Designing a minibinder against a DUF2845 domain-containing protein

The binder covered a surface made mostly of beta strands, where valines, a leucine and two adjacent glycines formed a nonpolar patch bordered by charged side chains and loops. This surface belonged to a DUF2845 domain-containing protein from Betaproteobacteria. All structures and binding effects described here were computed, not observed in experiments.

Target sequence: MLKKYAAAVIMTAICSLSNAQAAPNQAPVKGGLCYGTPQALNCEHLGKVTVKEIYEKGWRVVAYVKEGPNTVTVVIEEQR

Starting binder sequence: DDNVLPSANLTPREMRRPFRVVDQYIERLEAGGNPSPEKIDIAESLAERLEVRVKRFRPPYRRYFRRRLRRLYRKIRRLRAQ

The two are predicted to dock like this:
Amino acid sequence: MLKKYAAAVIMTAICSLSNAQAAPNQAPVKGGLCYGTPQALNCEHLGKVTVKEIYEKGWRVVAYVKEGPNTVTVVIEEQR
Amino acid sequence: DDNVLPSANLTPREMRRPFRVVDQYIERLEAGGNPSPEKIDIAESLAERLEVRVKRFRPPYRRYFRRRLRRLYRKIRRLRAQ
């Protein structure tokens, strides 16, 4: 007589609390630094690229720091 | 994607601005609230790229920047806990 009550309660509570269904091993998106001239940057993850090529490869520029007259450091992020 | 080593050869003085930019990136995530997991992953990846460079410094500079890195990682850890 009491058996049918207990099954419904347990099932509801367990589903609400667990996030074990998440995919914990997804490869994280990356950031990187580039150094060089605005026309020719050496970028982590991408190698030698222009700014245009950064965007073509699915990354974007999020910060830009002038280091000297012709040199910059650029912060890039991967997009998914 | 191969490592591009010219940026890995920054002096401690040259490192100050890139470090500040990454710190500001993380501060903007904190100020905006509820950053996406992807933005937090990027912040951590950037901190790791700074760490690779800092490990090559001589002890006085290395100790200084390691303290700064611990702060960045603490901020990132806080963002993940939200």

The 82-residue binder met the target with its N-terminal loop and first two helices. Helix 1 lay over target V62, V65, T73 and V75, while helix 2 ran along P28 through L33 and reached the target glutamates E44 and E77. Each candidate was made from the current lead, initially the starting design, and compared with it. All changes were in the binder.

1. With E38A and P60R, computed binding went down. Binder E38, in helix 2, had rested against target V29, while P60, in helix 3, had no lasting contact. Alanine may have been too short to cover the valine, but the candidate could not be docked reliably, and the two effects could not be separated.

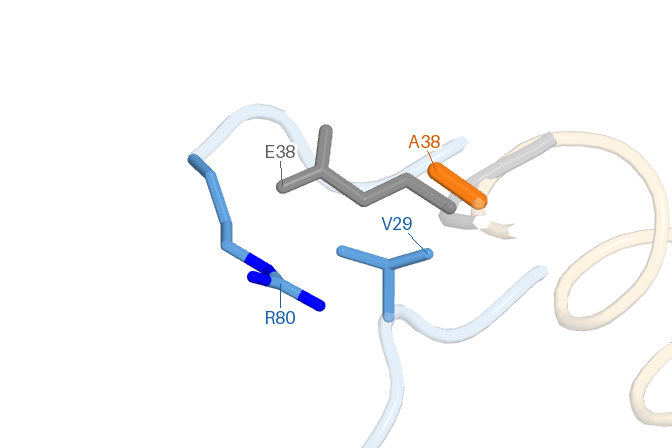
E38A beside target V29 and R80, with the old side chain gray, the new one orange and target residues blue. In every panel, a dashed line is a polar contact in that particular model; the text goes by what most predictions agree on, which may be fewer bonds.

2. R49Y was predicted to be very harmful. In helix 2, the arginine had lain along target E44 and formed a salt bridge with it. Tyrosine has no positive charge to offer a glutamate, which probably helped explain why the model no longer settled on a binding position.

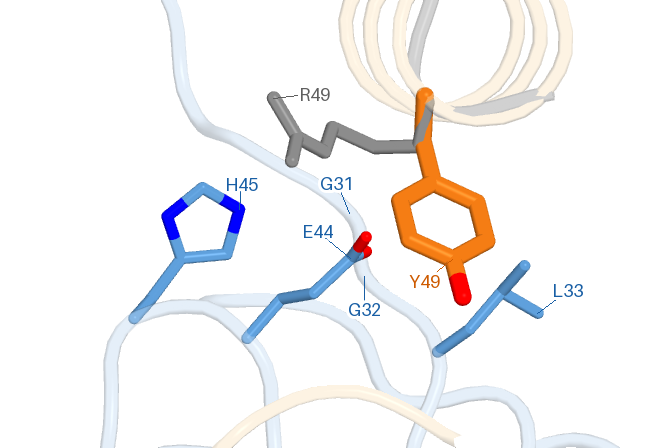
R49Y overlaid on the earlier pose, near target G31, G32, L33, E44 and H45.

3. E14Q and Y25W, both in helix 1, improved predicted binding. Binder E14 had only grazed target Y35 and E67, whereas Q14 made a hydrogen bond to Y35 and removed a negative charge near E67. Binder Y25 had leaned on target V62 and hydrogen-bonded to E77, while W25 just brushed both. The contacts pointed toward the glutamine as the source of the gain, but neither change was tested alone. Both were carried forward in the current lead.

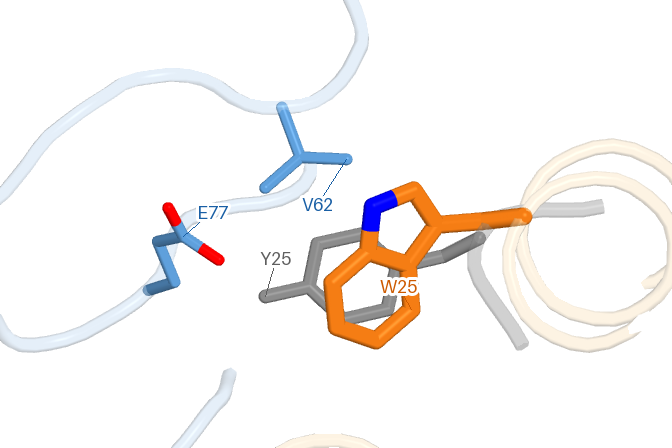
Y25W with target V62 and E77.

4. The candidate carrying N3Y and R53T was far less likely to bind, by the model, and its placement was uncertain. Binder N3, in the opening loop, had no regular partner, but R53 in helix 2 had covered target L33 and paired with E44. Short, neutral threonine could hardly do both jobs, making it the likelier cause, although the new tyrosine might have contributed.

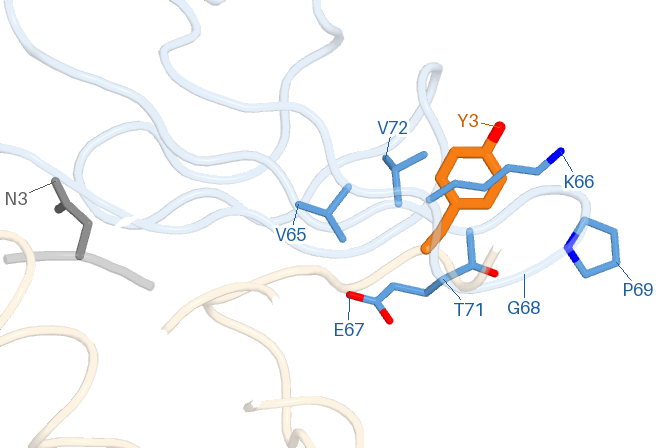
N3Y overlaid on the earlier pose, near target V65 to P69, T71 and V72.

5. N3D left predicted binding essentially unchanged. Neither asparagine nor aspartate engaged the target consistently from this loop position, so the added charge apparently mattered little. Elsewhere, binder V21 lost touch with target A63. The change was not kept.

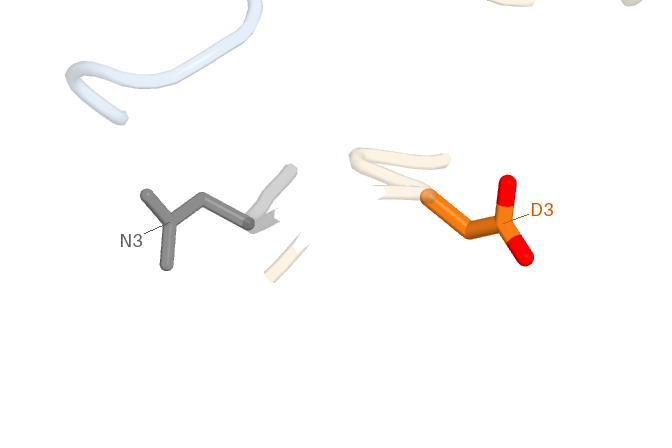
N3D with the old binder overlaid on the new pose, and no target residue near enough to draw.

6. L46M sent computed binding sharply down, leaving no dependable model of the complex. From helix 2, the leucine had sat on target G31, G32 and V75. Glycines have no side chain, so they leave room for a neighbor to settle close to the backbone. Methionine is also hydrophobic, but its longer, unbranched shape presumably fitted this spot less well.

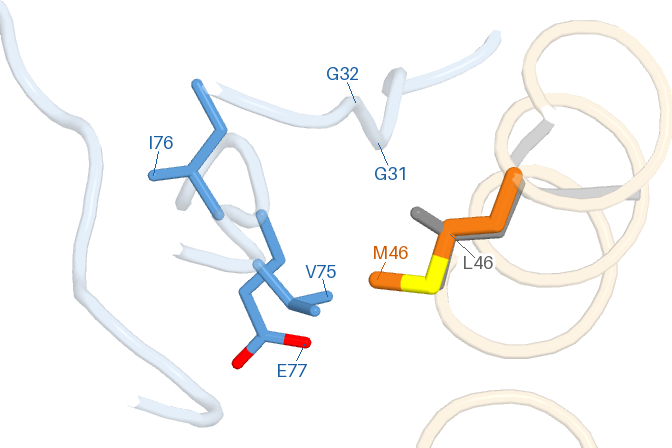
L46M with target G31, G32, V75, I76 and E77.

7. With D2N, the candidate outperformed the current lead in silico and replaced it. This loop position had no persistent target contact before or after, and binder V21 lost its contact with target A63. Removing a negative charge may have mattered, but the contacts did not explain the gain.

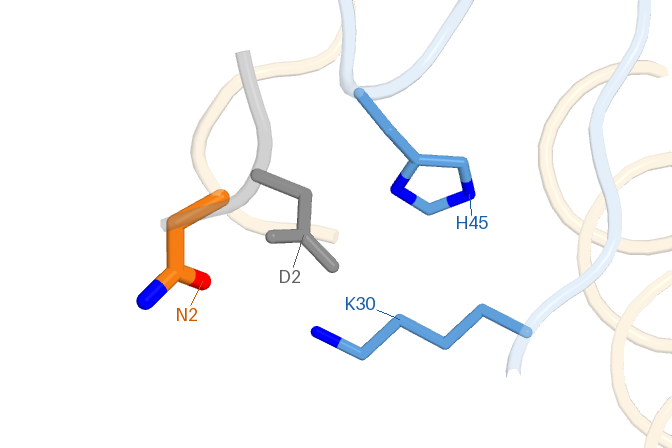
D2N with target K30 and H45.

8. L46M, now made alongside N2, was again predicted to be very harmful. The leucine had still occupied the patch of target G31, G32 and V75, and with methionine the binder could not be placed with any certainty. The repeat strengthened the inference that shape mattered here as well as hydrophobicity.

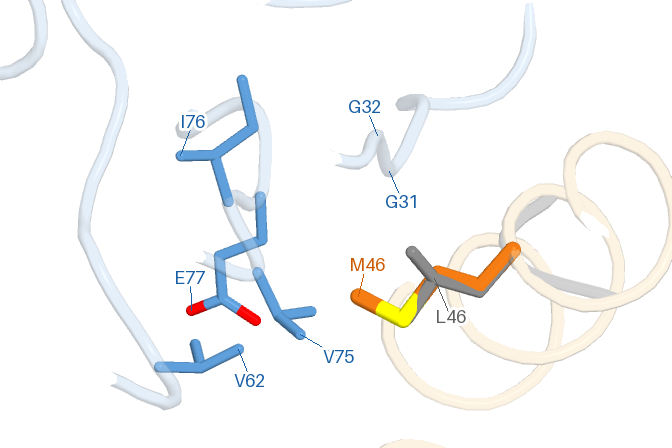
L46M overlaid on the earlier pose, near target G31, G32, V62 and V75 to E77.

9. Together, A8V and K39R greatly reduced predicted binding. In the loop, binder A8 had skimmed target N42, whereas V8 made no regular contact. In helix 2, R39 behaved like K39, forming a salt bridge to target E77 while sitting near the like-charged target R60. Binder V21 gained contact with target V75, but binder L10 and Q14 both let go of target Y35, and binder R53 left target L33. Those losses suggested a wider shift of the interface.

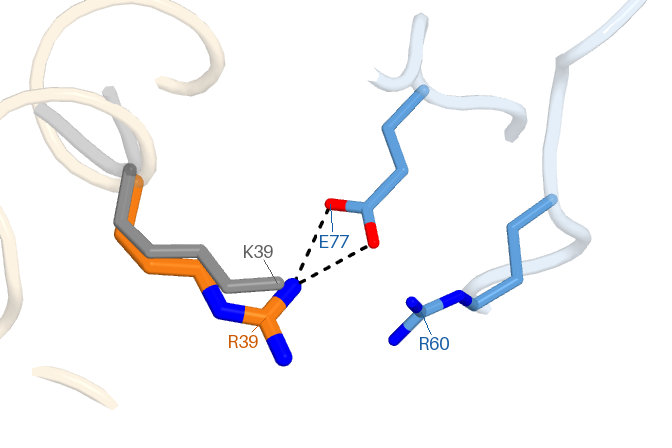
K39R with target R60 and E77.

10. With K39R alone, computed binding also went down steeply, so this change needed no help from A8V to do harm. The arginine retained the salt bridge to target E77 and was no longer close to target R60, and binder E38 even gained packing and a salt bridge with target R80. These favorable-looking contacts did not account for the result.

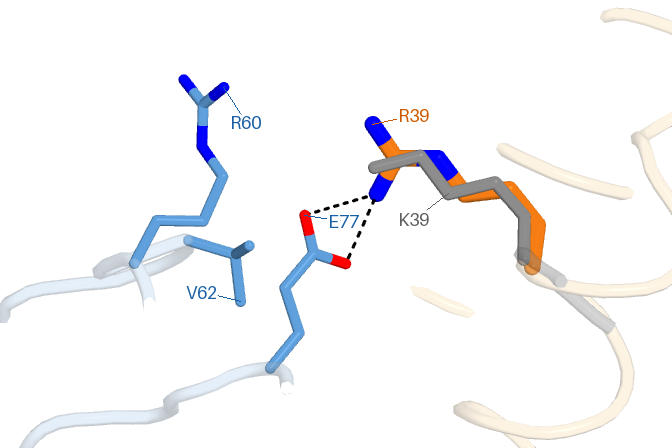
K39R with target R60, V62 and E77.

11. R49H badly underperformed in silico, and no trustworthy pose emerged. Histidine is shorter than arginine and mostly uncharged at neutral pH, so it was unlikely to preserve the salt bridge to target E44. Together with the tyrosine result, this suggested that the site called for a long, positive side chain.

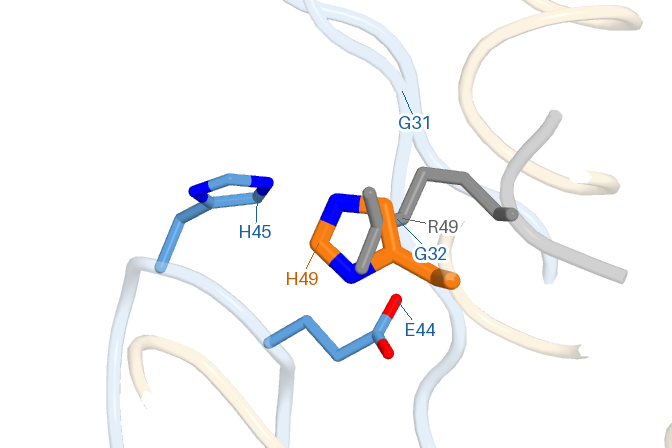
R49H with target G31, G32, E44 and H45.

12. K39N and L46S made the binder much less likely to bind, by the model, which found no clear placement for it. Asparagine removed the charge that had paired with target E77, and serine put a small polar group where leucine had covered target G31, G32 and V75. Either change could have been responsible.

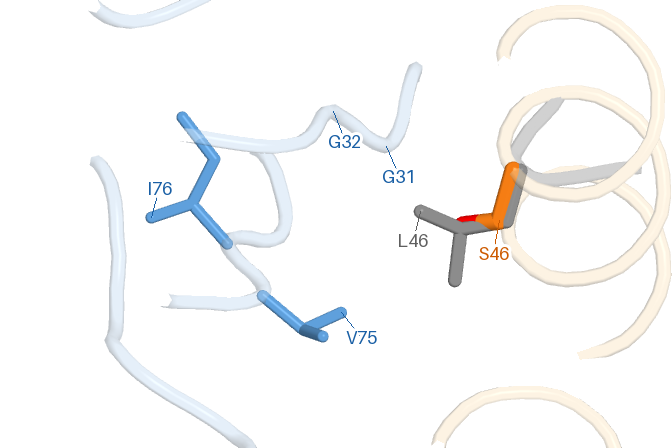
L46S overlaid on the earlier pose, near target G31, G32, V75 and I76.

13. Predicted binding was severely reduced by S45G. The serine, in helix 2, had nestled against target K30 and hydrogen-bonded to the backbone of G31. Glycine has no side chain to make those contacts and also tends to destabilize helices. Either effect might explain why the docking became unreliable.

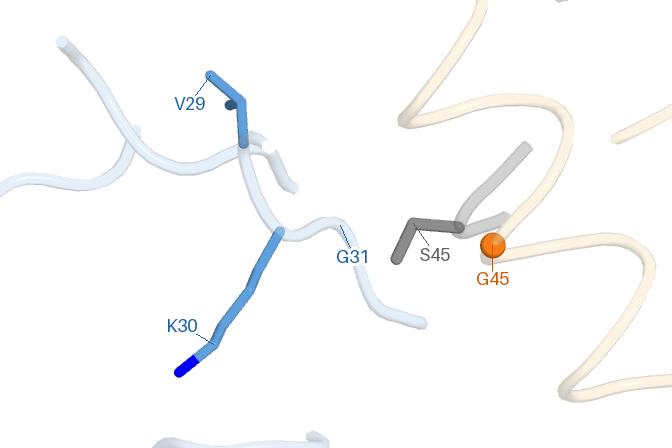
S45G with target V29, K30 and G31.

14. R17T was predicted to be harmless, with no clear gain. In helix 1, the arginine had lain on target V65 and hydrogen-bonded to the backbone of K66. Threonine gave up that bond but touched both V65 and E67. Binder P18 picked up target L33, while binder V21 lost V65 and R53 lost L33. The arginine's hydrogen bond thus seemed dispensable, though the current lead kept R17.

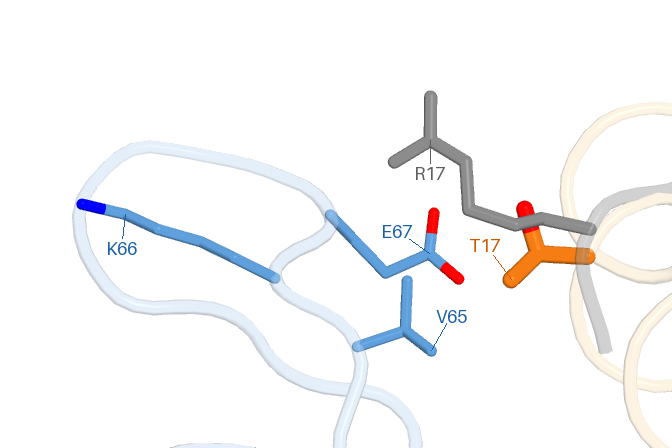
R17T with target V65, K66 and E67.

15. When V21A and E44Q were combined, computed binding went up. In helix 1, binder V21 had pressed on target V65, while A21 only lightly touched A63 and V65, and its neighbor V22 gained contact with target V75. The smaller side chain may have let the helix settle differently. The binder's own position 44, in helix 2, had no stable target contact as either glutamate or glutamine, though losing its charge could have helped near the target's glutamates. Neither change could be credited alone, and both entered the current lead.

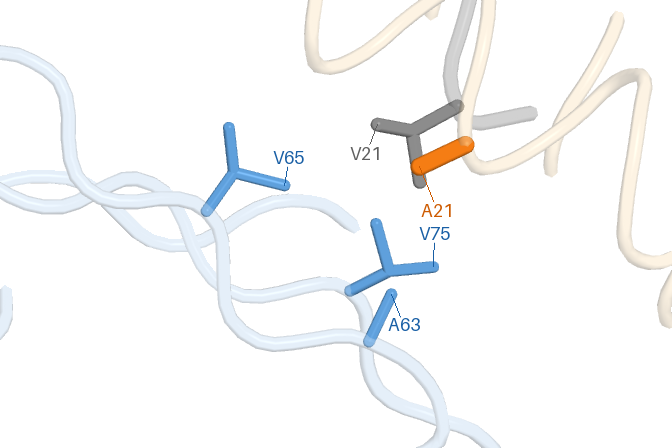
V21A with target A63, V65 and V75.

16. The pair Q14E and E38G was predicted to be strongly harmful, and the binder's position became doubtful. Binder Q14 had hydrogen-bonded to target Y35, and E38 had lain against target V29 and R80. One change restored a negative charge near target E67, and the other removed a contacting side chain and put glycine in a helix. Both were plausible causes.

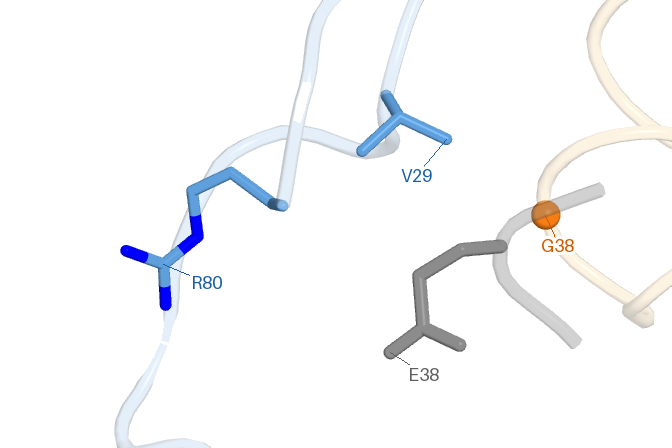
E38G with target V29 and R80.

17. With K39S and R53K, the candidate underperformed by a wide margin in silico and yielded no convincing complex. Serine could not replace the salt bridge from binder K39 to target E77. Lysine kept the charge of binder R53 but lacked the broad, flat guanidinium group, which may have suited target L33 and E44. Their separate effects remained unknown.

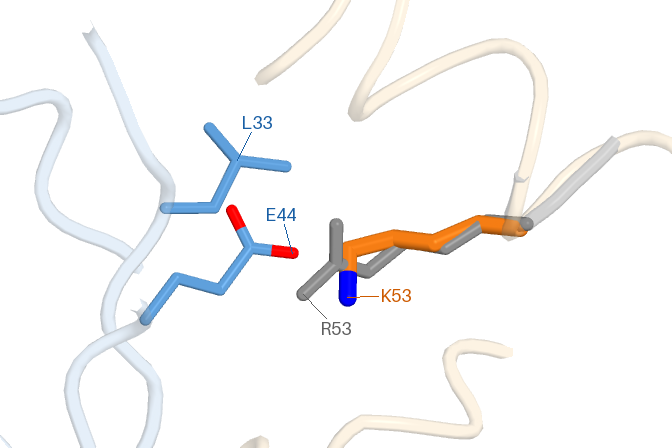
R53K overlaid on the earlier pose, near target L33 and E44.

18. Computed binding went far down with L5Y and L46H, and the arrangement of the two proteins was unresolved. Binder L5, in the loop, had rested on target C43 and E44, where tyrosine may have been too bulky. Histidine brought a polar ring to the nonpolar patch of target G31, G32 and V75. That fitted the earlier sensitivity of position 46, although L5Y could have shared the blame.

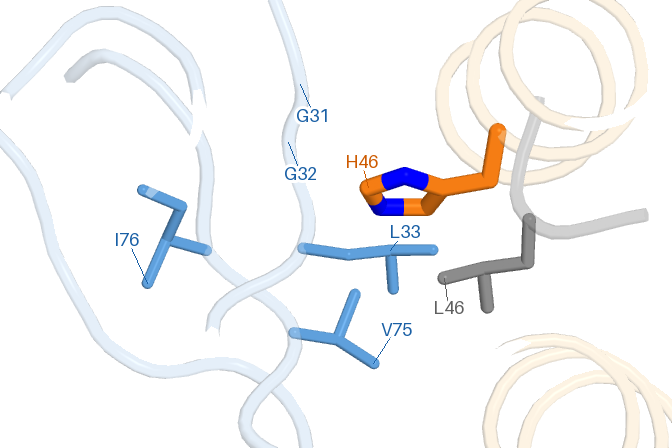
L46H with target G31, G32, L33, V75 and I76.

19. A8S with S45G greatly reduced predicted binding, again without a well-defined pose. Binder A8 had no consistent partner in the current lead, whereas S45 still touched target K30 and hydrogen-bonded to G31. Since S45G had been very harmful alone, it was probably enough to explain this result.

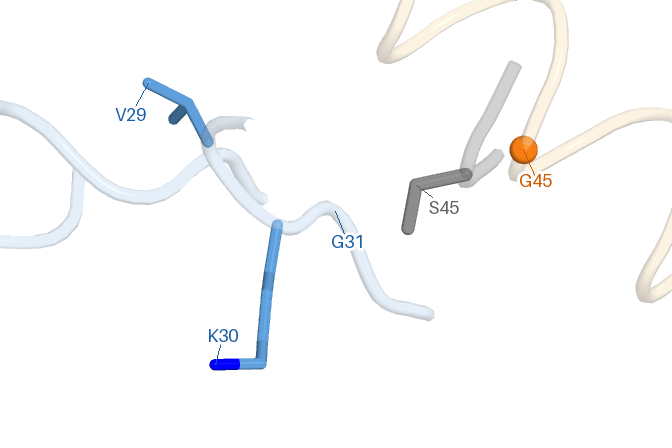
S45G with target V29, K30 and G31.

The best design overall was candidate 15, carrying D2N, E14Q, V21A, Y25W and E44Q. Its predicted binding was greatly improved over the start, and its interface was modelled with confidence. In this complex, binder N2 rested against target H45 and W25 against target V62.

Final binder sequence: DNNVLPSANLTPRQMRRPFRAVDQWIERLEAGGNPSPEKIDIAQSLAERLEVRVKRFRPPYRRYFRRRLRRLYRKIRRLRAQ

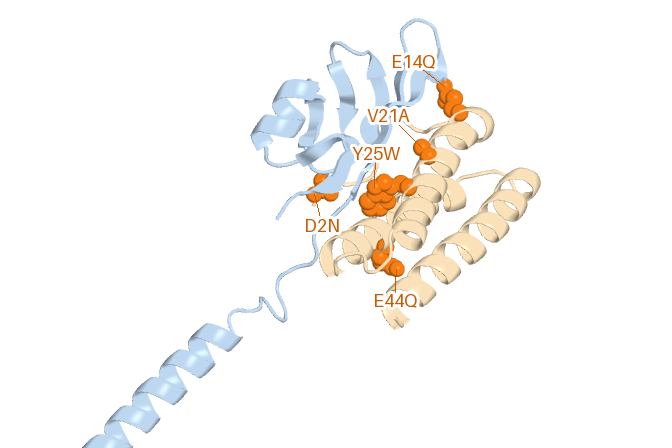
The whole final complex, with the target pale blue, the binder pale orange and the side chains that differ from the start as orange spheres.

For this target, the predictions favored an interface carried by one face of binder helix 2. That meant leucine at 46 over target G31, G32 and V75, serine at 45 bonding to the G31 backbone, arginine at 49 paired with target E44, and lysine at 39 paired with target E77. Binder R53, on target L33 and E44, and E38, on target V29 and R80, also looked worth keeping, though they were only changed in pairs. Binder D41 and I42 covered target P28 and V29 but were never varied.

Helix 1 and the opening loop appeared more adaptable. The predictions favored neutral asparagine at binder position 2 and tolerated aspartate at 3 and threonine at 17. With the caveat of paired changes, they also favored glutamine at 14 for target Y35, a small side chain at 21, tryptophan at 25 and glutamine at binder position 44. They argued against glycine at 45, tyrosine or histidine at 49, and even the seemingly conservative L46M and K39R.